# Nanobody edits against RadC

The target was the DNA repair protein RadC from Alcaligenaceae, possibly a single domain of it, and the binder was a nanobody (VHH). All structures and changes in binding described here were computed, and none was checked by measurement.

Target sequence: MNRPAVVRDFCISLLSHEVVEKCLLLLVNTRHQLIHHEEASRGTLNQTAVYPREIAATALRHNAWGVILAHNHPSGLAQPSLADIQLTQQLRRGLALLDIRLVDHIIVAGATAISLAELGKL

Starting nanobody: QVQLVETGGGLVQPGGSLRLSCTASGFTGDIIVLTWYRQAPGKQRELVAVILTDNDYRNYTDSVRGRFTISRDNTKNMVYLQMNSLKPEDTAVYYCNVNLSESWGQGTQVTVSS

Folding the sequences together gives this model.
Amino acid sequence: MNRPAVVRDFCISLLSHEVVEKCLLLLVNTRHQLIHHEEASRGTLNQTAVYPREIAATALRHNAWGVILAHNHPSGLAQPSLADIQLTQQLRRGLALLDIRLVDHIIVAGATAISLAELGKL
Amino acid sequence: QVQLVETGGGLVQPGGSLRLSCTASGFTGDIIVLTWYRQAPGKQRELVAVILTDNDYRNYTDSVRGRFTISRDNTKNMVYLQMNSLKPEDTAVYYCNVNLSESWGQGTQVTVSS
Repeated sequence: MNRPAVVRDFCISLLSHEVVEKCLLLLVNTRHQLIHHEEASRGTLNQTAVYPREIAATALRHNAWGVILAHNHPSGLAQPSLADIQLTQQLRRGLALLDIRLVDHIIVAGATAISLAELGKL
Repeated sequence: QVQLVETGGGLVQPGGSLRLSCTASGFTGDIIVLTWYRQAPGKQRELVAVILTDNDYRNYTDSVRGRFTISRDNTKNMVYLQMNSLKPEDTAVYYCNVNLSESWGQGTQVTVSS
């Protein structure tokens, strides 16, 4: 099983039963091993309130090589919204200025998840 | 190099129990996530159970919830999967994983048949 499938299953395990939008931050090292996880936001129904400067600060504190963002769609529809894609691109550009890679953005809907990296939407 | 050794599998009748064990070695840093996966013949590997070491949060795939329990021994770097009320659909090779790594052991076969 490769890295994206393992990450997707983990995100499903943590987010599939959430009834409100919740965003997780996963930090990885250069060997793509998880070194930190935390809840980045909670309570936003149609857009997770994700602040790039806070994500960057957390990544720097942990000396992370890369960041994976994950959030759920309580609606059950895994398709990324335009807002999801725009946030992802904004975050990627901001983290890149600090030499931090946005590795993926995972969207969980029920028991399924999609990877924006696999969709070419980073 | 991360090395994972799964043990405890076997052949059991429906309704039976097994306890799987996994030892992990060769990893760097702290263990923060331990997981069990399984793979039935011709199917994709699926997550079965997860435990987070910082707060002892545990979760399970729906098909095993209430029947399986993940646990760990902090002193021995071991993770366990207690499997009760086993069903034929639980037949699979079971694998553990540490920190969502790409390293896998050989797994341990669980076969549930009447």

The site on the target comprised a helical stretch (R3, V6, V7, D9, F10, S13, L14) and a neighbouring loop and strand (Q33, L34, I35, H36, H37). Residues are numbered sequentially along each chain, without an antibody numbering scheme. Each step edited the best design so far, called the baseline, and was compared with it.

## Step 1: N59Y/N97V/N99L

N59 in CDR2 hydrogen-bonded to the backbone of target S13. In CDR3, N97 had no steady contact, and N99 made a backbone-to-backbone hydrogen bond with target L34.

The variant's predicted grip on the target was far looser than before, and it was dropped. It could not be placed reliably on the target. Swapping polar amides for greasier side chains may have disturbed CDR3 or the S13 contact, but no single edit could be blamed.

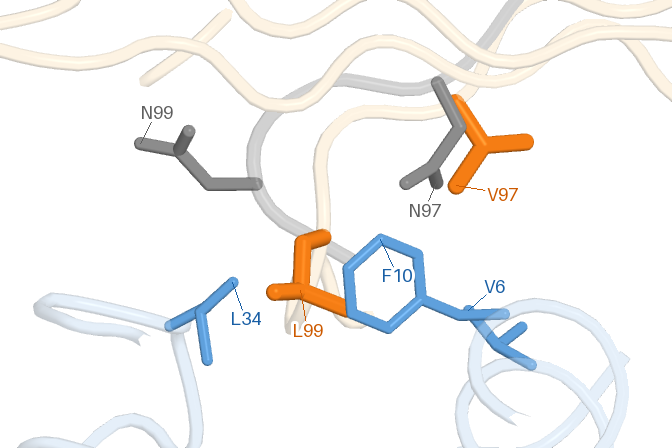
N99L and N97V near target V6, F10 and L34, with old side chains in gray, new ones in orange and target residues in blue. Only one of the repeated predictions is pictured each time, with dashes for its possible hydrogen bonds; some don't hold up in repeat predictions, and the text doesn't count them.

## Step 2: L52H

L52 in CDR2 packed against target F10 and H37.

L52H yielded a looser binder in the prediction and was not kept. Its binding mode was uncertain. A rigid imidazole ring may have fitted poorly beside the two target rings.

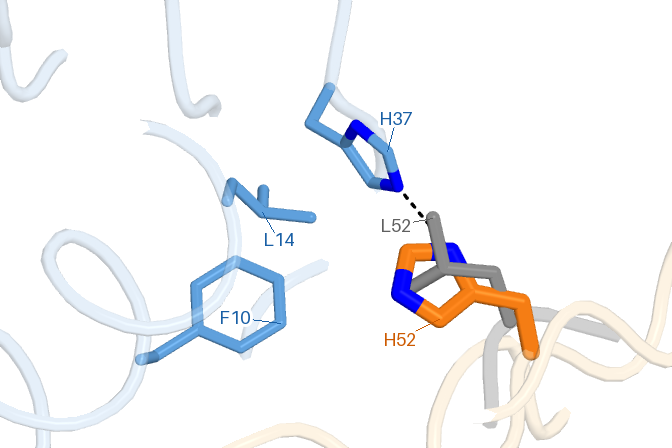
L52H beside target F10, L14 and H37.

## Step 3: N99D/L100F/S101R

In CDR3, N99 paired with the backbone of target L34, L100 lay against target V6, F10 and L34, and S101 grazed target Q33.

These edits sharply lowered predicted affinity, so the baseline stayed. No dependable complex emerged. New charges and a bulkier ring next to a hydrophobic patch were plausible causes, though they were not tested separately.

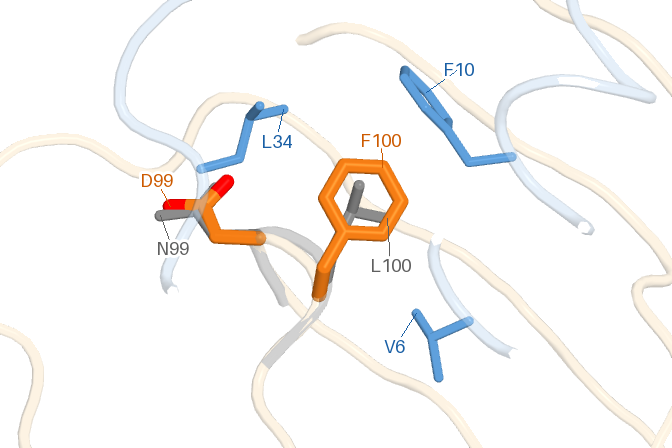
L100F and N99D near target V6, F10 and L34.

## Step 4: V50Y

V50 in CDR2 rested on target F10.

After V50Y, the binder was predicted to hold on much more loosely, and valine was retained. The model found no convincing placement. Tyrosine was probably too large for the space that valine filled against F10.

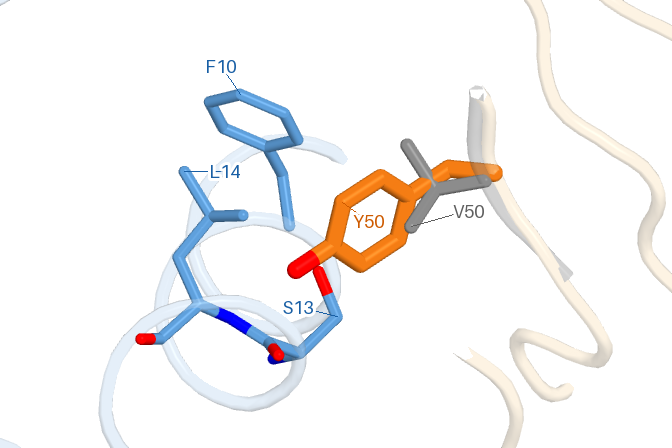
V50Y beside target F10, S13 and L14.

## Step 5: L52T

This edit returned to L52, the CDR2 leucine lying against target F10 and H37.

Once L52T was introduced, the modelled interaction strengthened, and the variant became the baseline. T52 kept both contacts. Elsewhere, binder Y37 gained a hydrogen bond to target D9, and binder D54 gained one to target H37. The shorter side chain may have let the surfaces settle closer together.

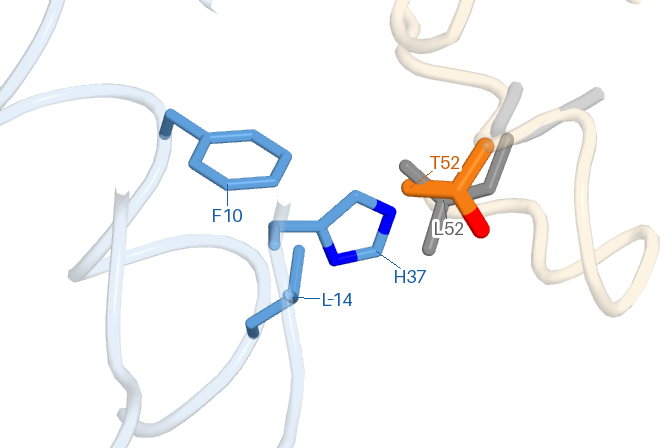
L52T beside target F10, L14 and H37.

## Step 6: N59F

N59 in CDR2 still hydrogen-bonded to the backbone of target S13.

As a result of N59F, a great deal of predicted affinity was lost, and the variant was set aside. Its position on the target was unresolved. Phenylalanine has no side-chain group for hydrogen bonding, which may have mattered in this sequence background.

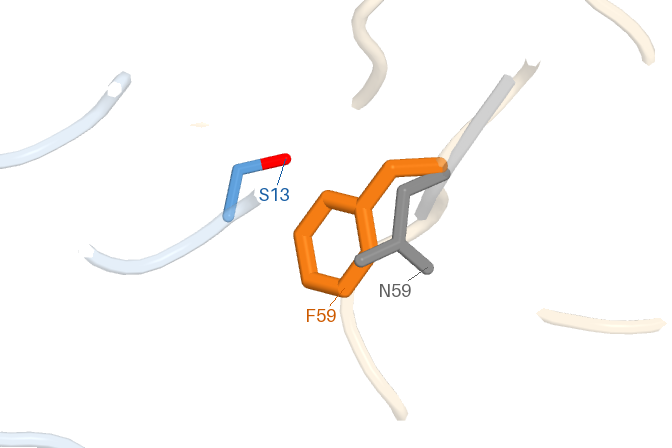
N59F beside target S13.

## Step 7: T52I

T52 in CDR2 packed against target F10 and H37.

The T52I variant's computed grip was far looser, so threonine stayed. I52 kept those contacts and also reached target L14. However, the hydrogen bonds from binder Y37 and D54 disappeared, as did the packing of binder I32 on target H36. Isoleucine is branched like threonine, so small size or the hydroxyl probably accounted for threonine's advantage over leucine, histidine and isoleucine.

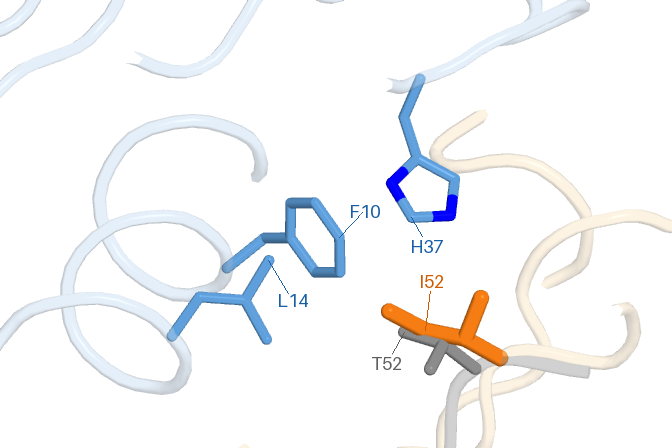
T52I beside target F10, L14 and H37.

## Step 8: G29P/N59F/E102D

G29 in CDR1 had no steady contact, and N59 bonded to the backbone of target S13. E102 in CDR3 packed against target R3 and hydrogen-bonded to its backbone.

Together, the edits yielded a tighter predicted binder, which became the baseline. P29 packed on target Q33 and F59 on target S13, while D102 only brushed R3. Binder N99 also gained packing on target L34. Proline may have stiffened CDR1, but credit could not be assigned. N59F alone had been strongly unfavorable, so its effect evidently depended on the accompanying edits.

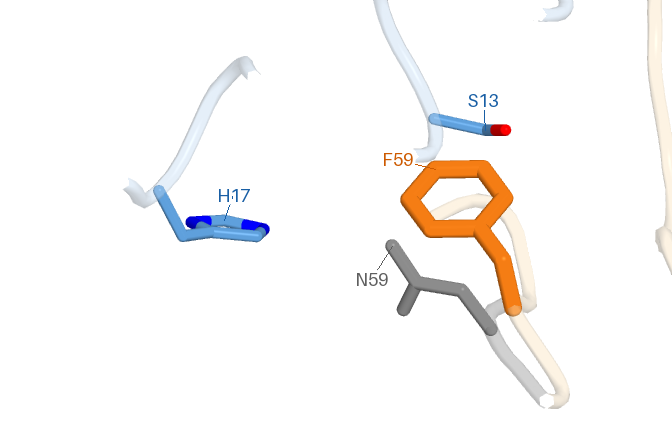
N59F beside target S13 and H17.

## Step 9: V33F/V50Y/N97F

V33 in CDR1 packed on target F10 and L34, V50 lay on target F10, and N97 grazed target V6.

Against the baseline, this combination lowered predicted affinity steeply and was discarded. No trustworthy arrangement was found. The added rings probably crowded the area around F10, and V50Y alone had already caused a large drop.

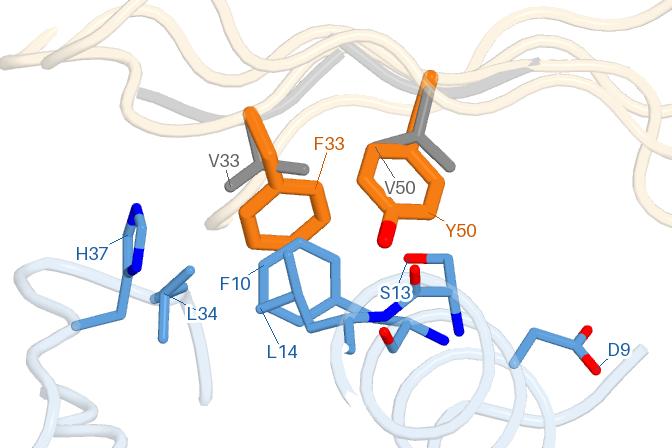
V33F and V50Y near target D9, F10, L34 and H37.

## Step 10: R58T

R58 in CDR2 made no steady contact with the target.

After R58T, the modelled binder held on about as tightly as the baseline, which stayed in place. T58 made no lasting contact either, suggesting that this side chain and its charge contributed little.

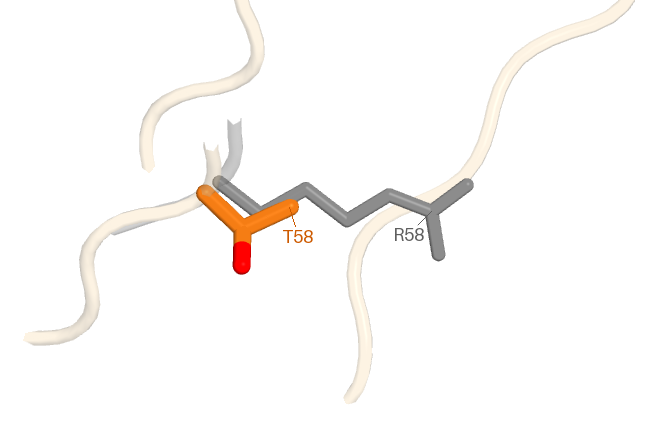
R58T, with no target residue close enough to be drawn.

## Step 11: P29S/Y57F/F59Y

P29 packed on target Q33, and F59 on target S13. Y57 in CDR2 lay against target L14 and hydrogen-bonded to the backbone of target S13.

With these edits, the predicted interaction persisted essentially unaltered, and they were not adopted. S29 grazed target I35, F57 packed on S13 and L14 without the hydrogen bond, and Y59 stayed on S13. Either aromatic residue seemed able to cover this part of the helix.

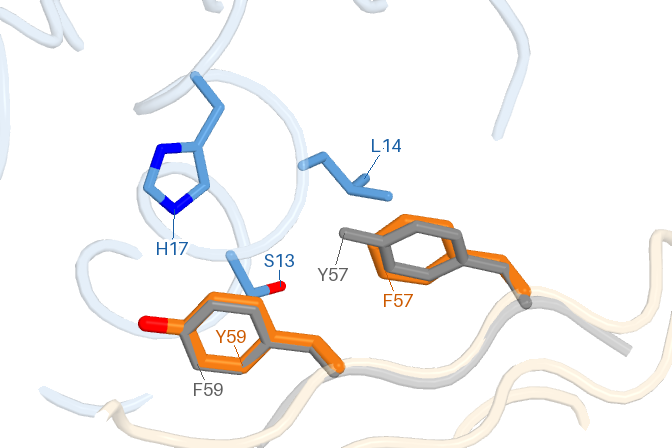
Y57F and F59Y near target S13, L14 and H17.

## Step 12: D54E/Y57F/L100V

D54 in CDR2 hydrogen-bonded to target H37, and Y57 contacted target S13 and L14. L100 packed against target V6, V7, F10 and L34.

Predicted affinity was neither gained nor lost, leaving the baseline as it was. E54 only skimmed target H36 and H37, F57 packed on S13 and L14, and V100 kept leucine's partners. Binder V50 gained packing on target S13, while binder P29 lost target Q33 and binder V33 lost target L34. A smaller aliphatic residue apparently sufficed at position 100 in this combination.

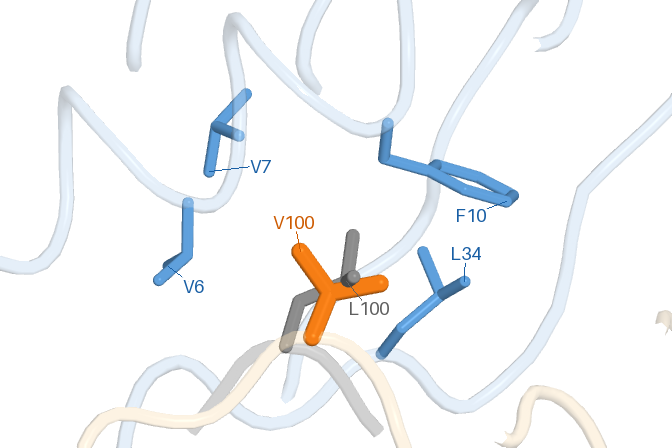
L100V among target V6, V7, F10 and L34.

## Step 13: T28S/D54Y/Y57F

T28 in CDR1 had no steady contact. D54 bonded to target H37, while Y57 bonded to the backbone of target S13 and packed on target L14.

The variant's expected grip was no tighter or looser than before, and it was not carried forward. S28 brushed target Q33, Y54 packed on H37 and F57 on L14, while binder N99 lost its packing on target L34. Ring packing may have made up for the missing hydrogen bonds.

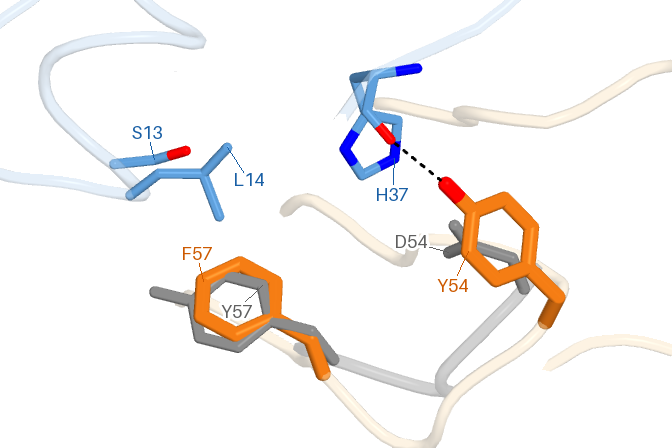
Y57F and D54Y near target S13, L14 and H37.

## Step 14: F27Y/Y57A/F59I

F27 in CDR1 grazed target Q33, Y57 contacted target S13 and L14, and F59 packed on S13.

The edits yielded a binder predicted to match the baseline, which was retained. Y27 lightly touched target Q33 and L34, A57 had no steady contact, and binder N99 lost its backbone bond to target L34. I59 packed on both S13 and L14, perhaps covering for the missing tyrosine ring.

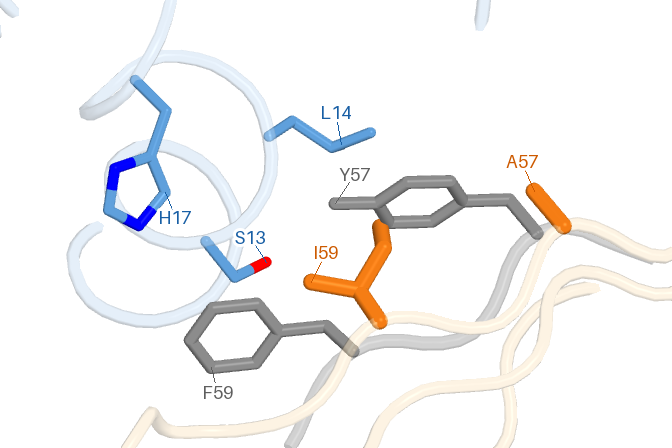
F59I and Y57A near target S13, L14 and H17.

## Step 15: P29T/V33K/S101D

P29 rested on target Q33, V33 packed against target F10 and L34, and S101 just reached target R3.

Relative to the baseline, these edits greatly lowered computed affinity and were dropped. The binding mode could not be established. Burying a lysine charge against F10 and L34 was a likely cost, although V33K was not tested alone.

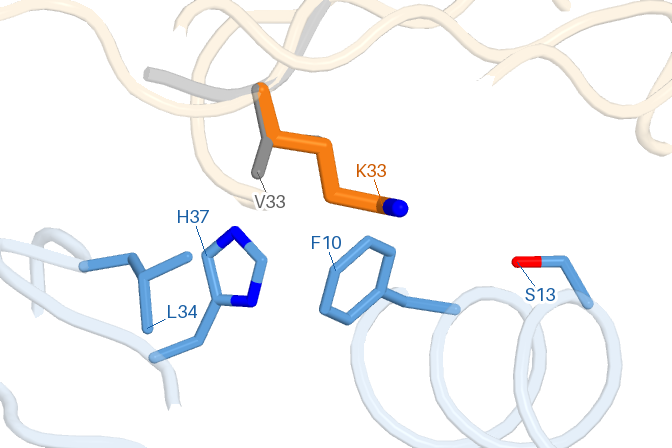
V33K near target F10, S13, L34 and H37.

## Step 16: I32V/D56G/S101G

I32 in CDR1 packed along target L34, I35 and H36. D56 in CDR2 had no steady contact, and S101 grazed target R3.

After these edits, the binder was predicted to hold on more tightly, and it became the baseline. V32 kept L34 and I35 but no longer packed on H36, and neither glycine made a steady contact. The contacts did not explain the gain, though the glycines might have eased strain in the loops.

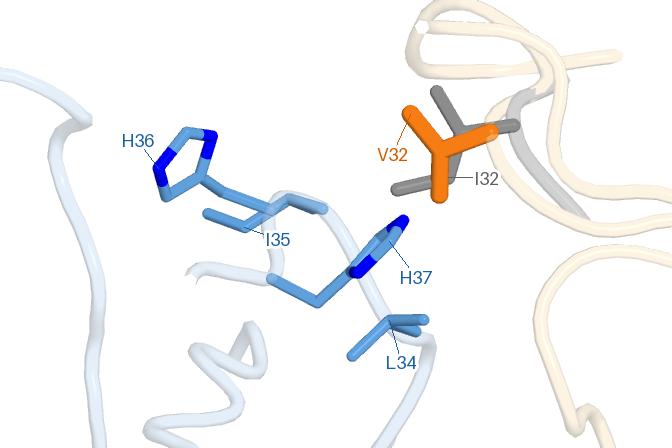
I32V beside target L34, I35, H36 and H37.

## Step 17: T28V/V33S/N97M

T28 had no steady contact, V33 packed on target F10 and L34, and N97 brushed target V6.

Once the edits were introduced, the modelled interaction weakened greatly, and they were not kept. The binder shifted, with S33 hydrogen-bonding to target D9 and neither V28 nor M97 making steady contact. Binder L100 lost target V7, and binder W104 lost target V6. The new polar bond probably could not replace valine's hydrophobic fit, though the other edits may have contributed.

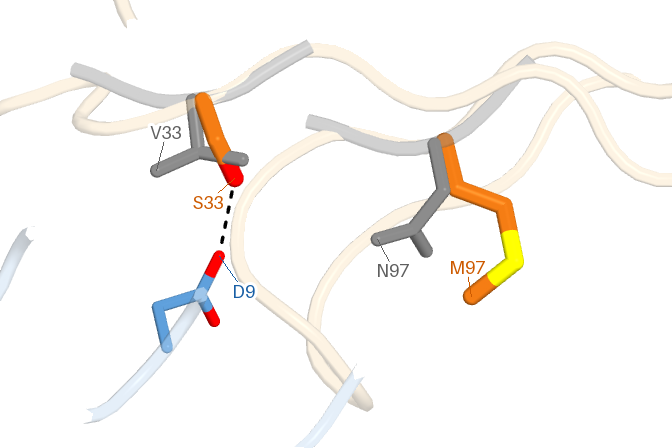
V33S and N97M, shown with target D9.

## Step 18: D54E/Y57L/L100I

D54 now only grazed target H37, and Y57 contacted target S13 and L14. L100 packed on target V6, V7, F10 and L34, and its backbone hydrogen-bonded to target R3.

As a result of these edits, much predicted affinity was lost, and the baseline stood. E54 skimmed target H36 and H37, L57 kept only L14, and I100 kept its packing without the R3 bond. Binder D102 gained packing on target R3, while binder W104 lost target V6. Similar edits had been tolerated in step 12, so the contacts did not clearly explain the size of the drop.

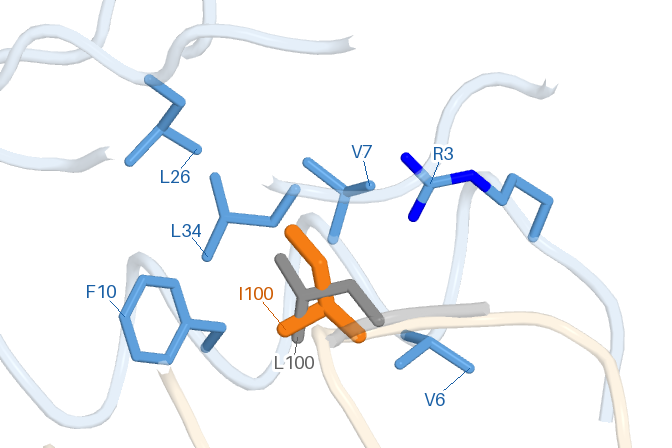
L100I among target R3, V6, V7, F10 and L34.

## The resulting design

The best design came from step 16 and carried G29P/I32V/L52T/D56G/N59F/S101G/E102D. It was predicted to bind far better than the starting nanobody, with a confidently modelled interface.

Final nanobody: QVQLVETGGGLVQPGGSLRLSCTASGFTPDIVVLTWYRQAPGKQRELVAVITTDNGYRFYTDSVRGRFTISRDNTKNMVYLQMNSLKPEDTAVYYCNVNLGDSWGQGTQVTVSS

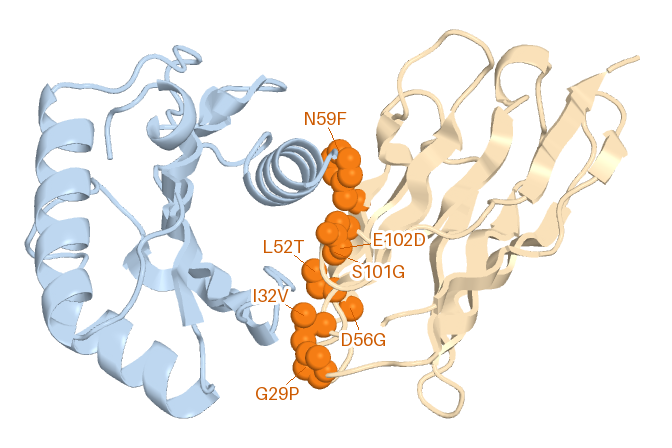
The whole final complex, with the target in pale blue, the binder in pale orange and side chains that differ from the start as orange spheres.

## What the target wants from a binder

The predictions favored compact aliphatic side chains over the hydrophobic patch formed by target V6, V7, F10 and L34. Binder V33, V50 and L100 covered it, with framework W104 on target V6. Beside it, the preferred residue at binder position 52 was the small, polar threonine, against target F10 and H37.

Around this core, binder V32 packed on target L34 and I35, binder N99 paired with the backbone of target L34, and framework Y37 and L47 met target D9. Binder Y57 and F59 covered target S13 and L14 and accepted several aromatic or aliphatic replacements, depending on the other edits. Binder position 58 tolerated losing its charge.

The predictions argued against tyrosine at binder position 50, and against histidine, isoleucine or leucine at 52. Every variant that changed binder V33, N97 or N99 also fared far worse, although always alongside other edits. Overall, they favored keeping bulky rings and charges away from target F10 and L34, and judging edits in combination, since N59F was unfavorable alone yet belonged to the best design.